# Shaping a nanobody against an archaeal VapC

The starting design is a 121-residue nanobody that sits against a largely helical face of its target, the archaeal ribonuclease VapC. Nothing here is measured experimentally: structures and binding effects alike are computational predictions.

Target: MAIFIDTGLFLALYNAEDAHHQRSKELFKDALTGSLGRIYTSDYVIDEAITIIMVRTKQHNLAAELGKYLIESPRITKLTVDGDVFTEAWRIFQSLNDKFLSFTDCTSLALLEKHRLNQIMSFDHGFDGLTKRIA

Starting design: QVQLVESGGGLVQAGGSLRLSCAASGYTSSIYSMGWFRQAPGKEREGVAAMEFGVEIKLYADSVKGRFTISRDKGKNTVYLQMDSLKPEDTATYYCAALTGHPFVTEISQWGQGTQVTVSS

Modelled complex:
Amino acid sequence: MAIFIDTGLFLALYNAEDAHHQRSKELFKDALTGSLGRIYTSDYVIDEAITIIMVRTKQHNLAAELGKYLIESPRITKLTVDGDVFTEAWRIFQSLNDKFLSFTDCTSLALLEKHRLNQIMSFDHGFDGLTKRIA
Amino acid sequence: QVQLVESGGGLVQAGGSLRLSCAASGYTSSIYSMGWFRQAPGKEREGVAAMEFGVEIKLYADSVKGRFTISRDKGKNTVYLQMDSLKPEDTATYYCAALTGHPFVTEISQWGQGTQVTVSS
Repeated sequence: MAIFIDTGLFLALYNAEDAHHQRSKELFKDALTGSLGRIYTSDYVIDEAITIIMVRTKQHNLAAELGKYLIESPRITKLTVDGDVFTEAWRIFQSLNDKFLSFTDCTSLALLEKHRLNQIMSFDHGFDGLTKRIA
Repeated sequence: QVQLVESGGGLVQAGGSLRLSCAASGYTSSIYSMGWFRQAPGKEREGVAAMEFGVEIKLYADSVKGRFTISRDKGKNTVYLQMDSLKPEDTATYYCAALTGHPFVTEISQWGQGTQVTVSS
């Protein structure tokens, strides 16, 4: 049992004005209890989360707090987008020509396959039909 | 390397309130969450409340939801347990706990010495 968490979940957690703020807290609480197994994310998701929160809020301190949690917390296993994952993500991106999934989303799909993870915690409906989505 | 000191226990009538404090000292930068456990005579120690630092998410045992509140001072390594509407069944030794290096908040790496809470009918 394991859960991969995408960018939007972390953004909602750290922004009290996010429409998903309360729901993200409920979902992450479930993850923290271990009910969804080990918590995973990726270096690409971490990069995206820090960058987006910095740009949207203009608050370096908030971006640093988010980054510190994602990078340093033992609660989260950080997967690496290596060359093989990157190449597979590019193949997935090209094959999903009718979807609006980002390249980072495609790296997440490639990591799910590589590490035999079968569910993602995400508010992005673009994952529906590609993997089990917890929201 | 981390020391936890509980305070605030005592004797209180049913329906009353108490506020427990737990001060952490030593190498506190390795603490990622803190919580409260309790042990009644003849029973196993059980989780009461926990708080995940950073995201500031609070977790409660079903038996205390709506009556107990965990909180902390971000500038200090101190967590609190506000216990309202106390019942005789809440009588126990209450232990502060720190969670370091574990993947889940329910796993404990450090314990305090405990503080007694006694609720009389």

Numbering runs sequentially along each chain, with no antibody scheme. In CDR1, the binder's Y32 rests on target S73 and P74. In CDR2, E52 forms a salt bridge with target R75, the G54 backbone hydrogen-bonds to target Y14, and V55 and I57 cover a patch around target F28. CDR3 reaches target L32, G34, G37 and R75.

Every swap is in the binder, and each step is compared with the working design, the best so far.

## 1. Positions 32, 58 and 100

Problem: Binder Y32 rests on target S73 and P74, K58 grazes target K29, and T100 has no steady contact. Would Y to F at position 32, K to S at position 58 and T to D at position 100 be expected to raise or lower binding?

Solution: Raise it, most likely, and this becomes the working design. F32 adds contacts with target K68, Y69 and E72, and the binder's S29 backbone bonds to K68. The ring may seat better without its hydroxyl, and less positive charge may suit this basic surface, but no swap is isolated.

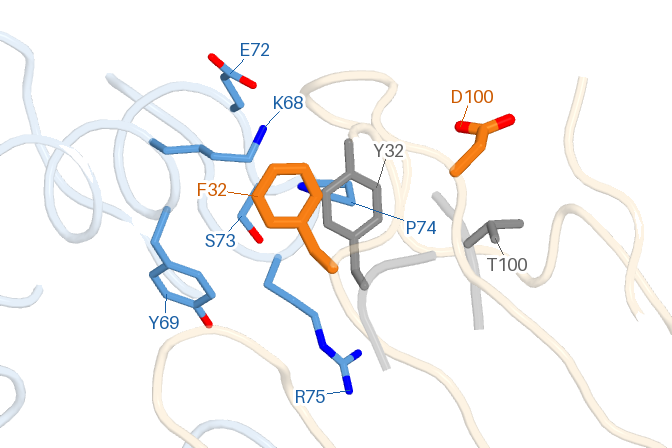
Y to F at position 32 and T to D at position 100 near target K68, Y69, P74 and R75, with old side chains gray, new ones orange and the target blue. Only one of the repeated predictions is pictured each time, with dashes for its possible hydrogen bonds; the discussion ignores those that don't recur across predictions.

## 2. Positions 52 and 58

Problem: Binder E52 touches target L32, hydrogen-bonds to Y69 and pairs with R75; S58 grazes target K29. Say whether E to F at position 52 with S to D at position 58 hurts or helps.

Solution: It hurts predicted binding badly. F52 touches target L32 and R75, but a phenyl ring supplies neither the hydrogen bond nor the salt bridge. That is the likelier cause, since D58 still only grazes K29.

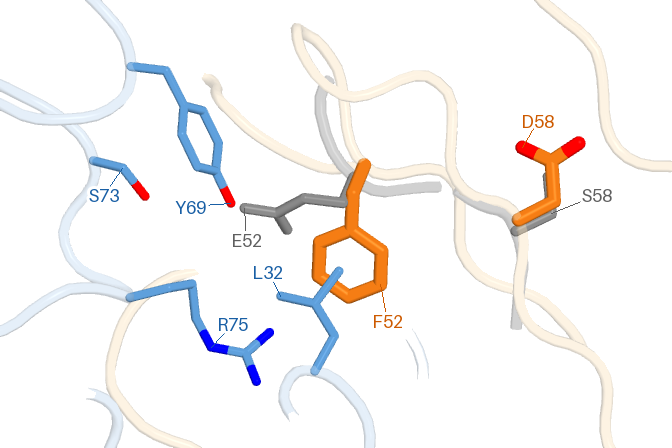
E to F at position 52 and S to D at position 58, with target L32, Y69 and R75.

## 3. Positions 32, 52 and 57

Problem: Binder F32 lies across target K68, Y69 and E72 to P74, E52 pairs with target R75, and I57 covers target F28, K29 and L32. Should a variant with F to Y at position 32, E to Y at position 52 and I to L at position 57 bind worse?

Solution: Yes, far worse by prediction. The complex cannot be placed reliably, so there are no new contacts to read. Losing the acid at 52 is a plausible, unproven cause.

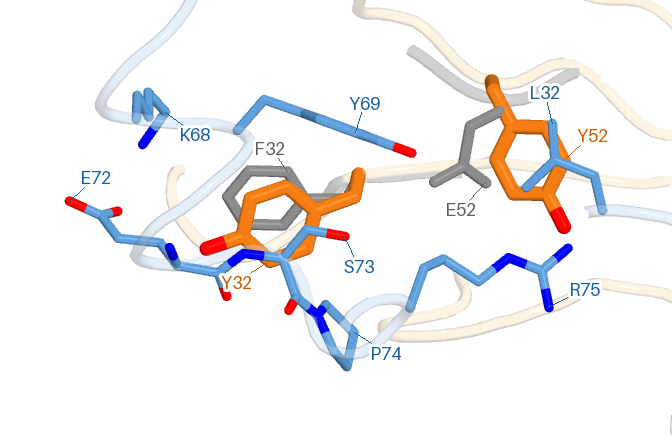
F to Y at position 32 and E to Y at position 52, laid onto the earlier pose beside target Y69, P74 and R75.

## 4. Positions 54 and 101

Problem: The binder's G54 backbone bonds to target Y14, and G101 brushes target P74. True or false: G to L at position 54 with G to S at position 101 would cost binding.

Solution: True, much predicted binding is lost. L54 touches target Y14, L66 and Y69, but the backbone bond disappears and binder V55 leaves Y14 and F28. S101 still just brushes P74, so added bulk at 54 probably displaces the loop.

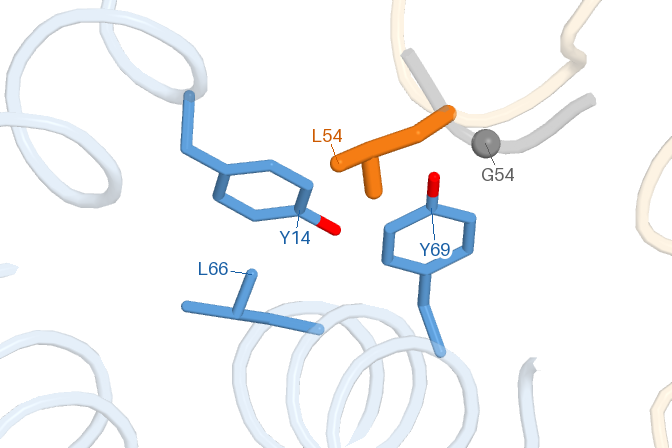
G to L at position 54, with target Y14, L66 and Y69.

## 5. Positions 29, 53 and 55

Problem: Binder S29 bonds to target K68, F53 skims target Y69, and V55 covers target Y14, F28 and Y69. Briefly: S to T at position 29, F to E at position 53, V to I at position 55, and binding?

Solution: They are predicted to impair it. I55 keeps the same partners, but T29 and E53 make no steady contact, and binder F32 slips off K68. A looser hold on that helix may be responsible.

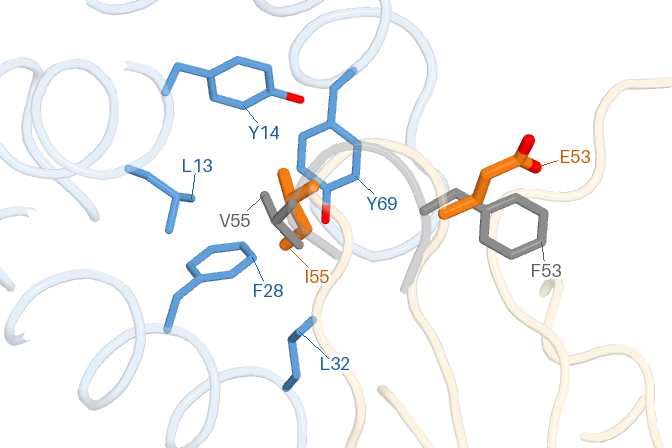
V to I at position 55 and F to E at position 53, with target Y14, F28 and Y69.

## 6. Positions 32, 53 and 104

Problem: Binder F32 spans target K68 to P74, while F53 and F104 skim target Y69 and R38 respectively. Say we engineer in F to S at position 32, F to L at position 53 and F to L at position 104. Gain, loss, or no real change?

Solution: A predicted loss. S32 bonds to target R75 but keeps only P74 of the ring's partners, and neither leucine makes steady contact. The missing ring at 32 probably matters most.

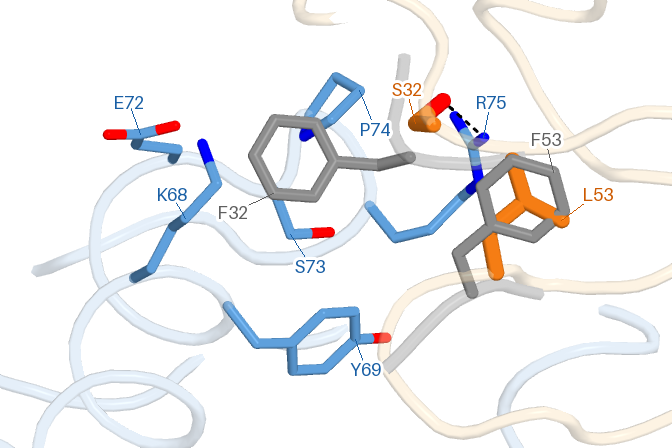
F to S at position 32 and F to L at position 53, with target K68, Y69, P74 and R75.

## 7. Positions 101 and 106

Problem: Binder G101 brushes target P74, and T106 has no steady partner. Would G to N at position 101 with T to Q at position 106 raise or lower binding?

Solution: Neither; predicted binding is about unchanged, and the swaps are dropped. N101 bonds to target R75 through its backbone, which needs no particular side chain, and Q106 finds no partner.

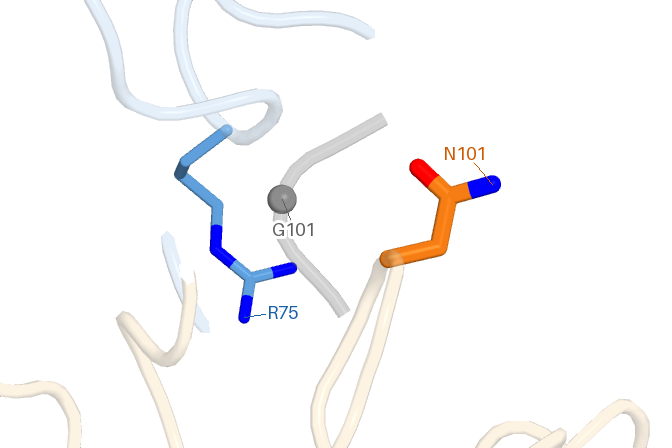
G to N at position 101 beside target R75, with the old binder laid onto the new pose.

## 8. Position 102

Problem: Binder H102 only skims target P74. Say whether H to Q at position 102 hurts or helps.

Solution: Neither, by prediction, so the working design stands. Q102 lightly touches target A31, L32, I39 and R75, apparently trading one loose fit for another.

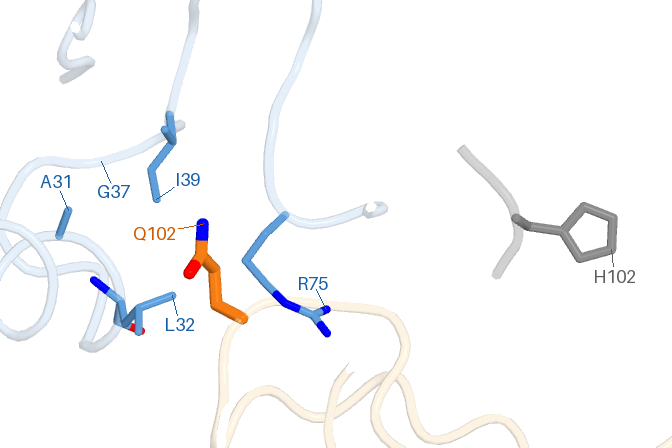
H to Q at position 102 near target A31, L32, I39 and R75, with the old binder laid onto the new pose.

## 9. Positions 102 and 109

Problem: Binder H102 skims target P74, and S109 has no steady contact. Should H to Q at position 102 with S to D at position 109 bind worse than the working design?

Solution: No, it is predicted to bind better, and both swaps are kept. Q102 bonds to the target's G34 backbone, and binder S30 replaces S29 in bonding to target K68. Since Q102 alone is neutral, D109 seems to matter, by itself or in combination. It has no steady contact to explain this, though distant attraction to the basic surface is possible.

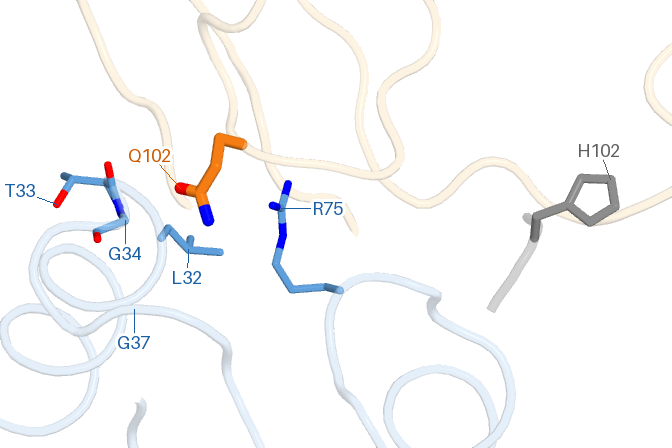
H to Q at position 102 near target L32, G34 and R75, with the old binder laid onto the new pose.

## 10. Positions 30, 32 and 59

Problem: Binder S30 bonds to target K68, F32 covers target K68, Y69, E72 and S73, and L59 touches target K29 and L32. True or false: S to D at position 30, F to D at position 32 and L to I at position 59 would cost binding.

Solution: True, binding is predicted to fall. D32 forms a salt bridge with target R75, D30 merely grazes K68, and I59 shifts to target L32 and T33. The new charge pair seemingly cannot repay the lost packing and hydrogen bonds.

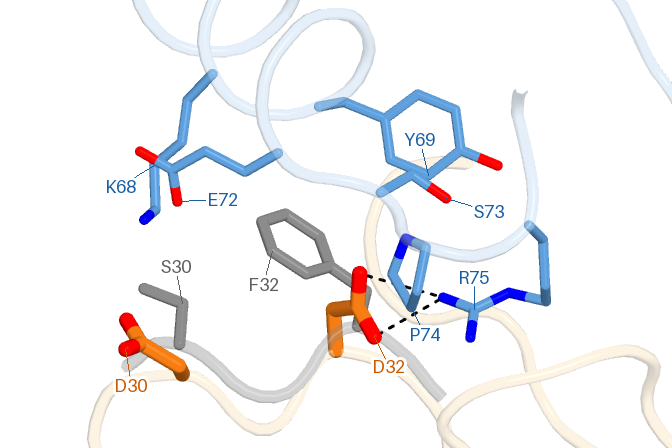
F to D at position 32 and S to D at position 30, with target K68, Y69 and R75.

## 11. Position 32

Problem: Binder F32 covers target K68, Y69, E72 and S73. Briefly: F to D at position 32 alone, and binding?

Solution: It impairs predicted binding. The salt bridge to target R75 forms again, but the ring's packing goes, as do hydrogen bonds from binder S30, G101 and Q102. This swap suffices for a loss, suggesting that the ring also steadies neighboring contacts.

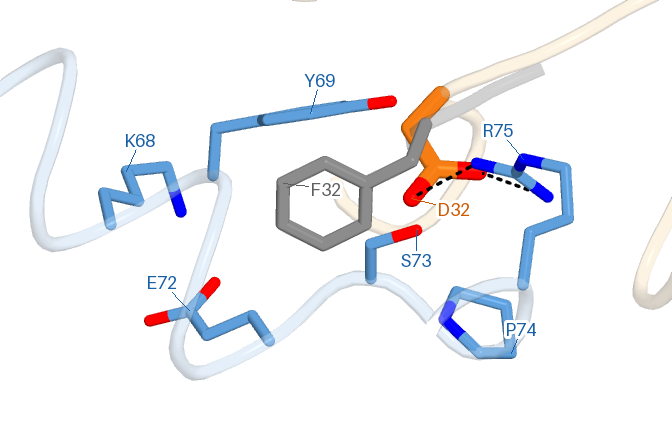
F to D at position 32, with target K68, Y69, E72, S73 and R75.

## 12. Position 33

Problem: Binder S33 is in faint contact with target R75. Say we engineer in S to A at position 33. Gain, loss, or no real change?

Solution: A predicted gain, and this is the new working design. A33 packs against R75, while binder Q102 trades its bond to target G34 for one to the I39 backbone. A methyl group probably suits the arginine's hydrocarbon stem better than a hydroxyl does.

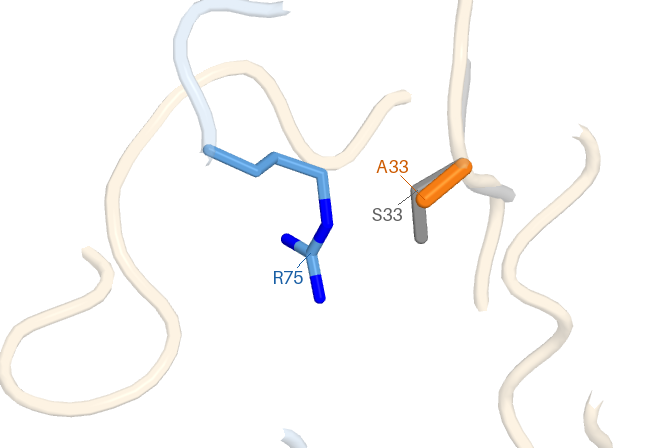
S to A at position 33, beside target R75.

## 13. Position 54

Problem: The binder's G54 backbone bonds to target Y14. Would G to W at position 54 raise or lower binding?

Solution: Lower it sharply, the prediction says. W54 touches target F10, L13, Y14, L66 and Y69, yet the backbone bond goes, and binder A33 and E52 lose their packing against target R75. The large ring likely levers the binder out of its seat.

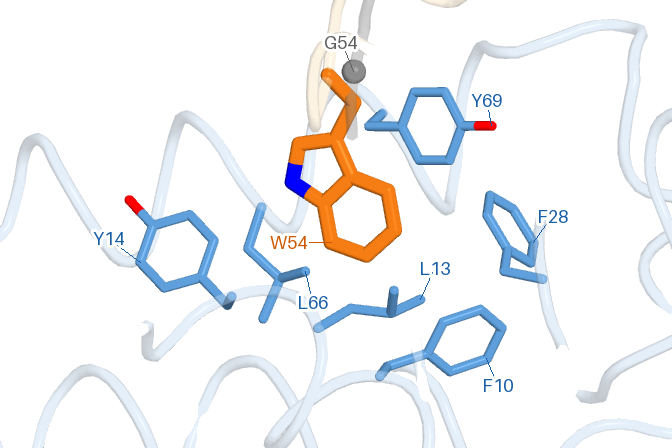
G to W at position 54, with target F10, L13, Y14, L66 and Y69.

## 14. Position 32

Problem: Binder F32 lies across target K68, Y69, E72, S73 and P74. Say whether F to T at position 32 hurts or helps.

Solution: It hurts greatly, by prediction. T32 keeps only P74 and bonds to target R75, while binder S30 and A33 lose their holds. Like serine and aspartate, threonine seems too small to cover this surface.

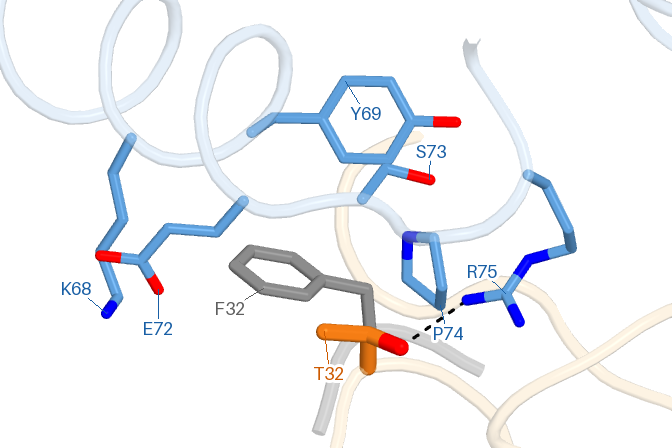
F to T at position 32, with target K68, Y69, P74 and R75.

## 15. Positions 30, 54 and 101

Problem: Binder S30 bonds to target K68, and the G54 and G101 backbones bond to target Y14 and R75 respectively. Should S to R at position 30, G to R at position 54 and G to S at position 101 bind worse?

Solution: Yes, predicted binding is far worse. S101 keeps its bond, but R30 finds no partner. R54 pairs with target E65 while sitting near the like-charged K68, and the Y14 bond is lost. Bulk and repulsion may both contribute.

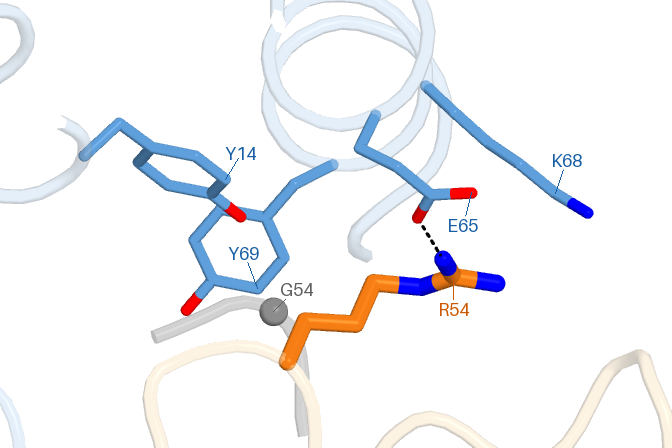
G to R at position 54, with target Y14, E65, K68 and Y69.

## 16. Position 100

Problem: Binder D100 only brushes target P74. True or false: D to Y at position 100 would cost binding.

Solution: True, and the predicted loss is large. Y100 skims target P74 and R75, and binder S30 loses its bond to target K68. These contacts hardly explain so large a drop; the acid may help through overall charge or loop shape.

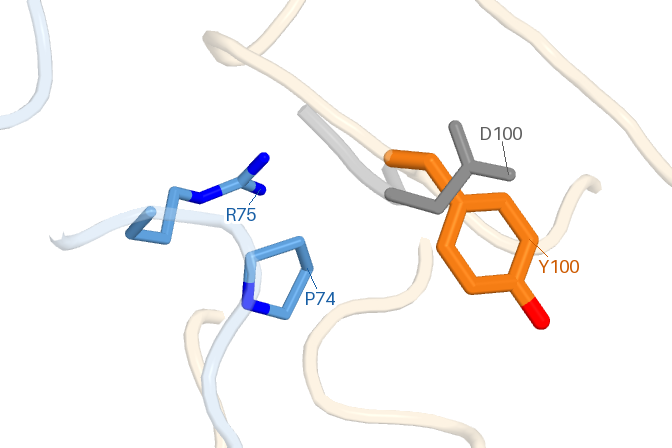
D to Y at position 100, with target P74 and R75.

## 17. Positions 58 and 102

Problem: The binder's S58 backbone bonds to target K29. Binder Q102 lies against target R38 and hydrogen-bonds to T77 and the backbones of I39 and R75. Briefly: S to T at position 58, Q to D at position 102, and binding?

Solution: They severely impair predicted binding. T58 keeps its bond, whereas D102 only grazes target G34 and R75. Aspartate is shorter and lacks the amide's hydrogen-bond donor, making it the likelier cause.

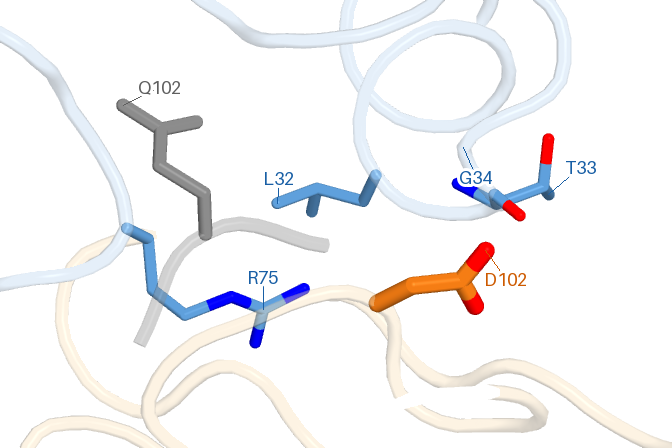
Q to D at position 102 near target G34 and R75, with the old binder laid onto the new pose.

## The resulting design

The best design comes from step 12 and carries F32, A33, S58, D100, Q102 and D109. It is predicted to bind far better than the start, with a confidently modelled interface.

Final design: QVQLVESGGGLVQAGGSLRLSCAASGYTSSIFAMGWFRQAPGKEREGVAAMEFGVEISLYADSVKGRFTISRDKGKNTVYLQMDSLKPEDTATYYCAALDGQPFVTEIDQWGQGTQVTVSS

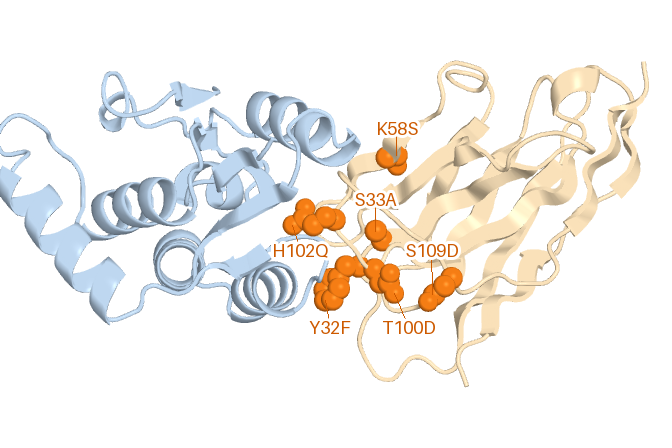
The final complex, with the target pale blue, the binder pale orange and side chains that differ from the start as orange spheres.

## What this target wants

The predictions favor a binder built around target R75, with an acid at binder position 52 to pair with it, a small nonpolar residue at 33 against it, and CDR3 bonding to it. Glutamine at 102 suits the neighboring target I39 and T77.

They also favor an aromatic ring at binder position 32, with phenylalanine in the best design, across the target's K68 to P74 stretch. Glycine at 54 keeps the backbone bond to target Y14, while V55, I57 and L59 provide nonpolar cover around target F28 and L32. Aspartates at 100 and 109 appear useful despite little direct contact.

They disfavor small polar residues at 32, bulk at 54, tyrosine at 100 and, less certainly, aromatics at 52 or aspartate at 102. In these models, a new salt bridge or extra packing does not pay when it displaces the contacts already holding the binder.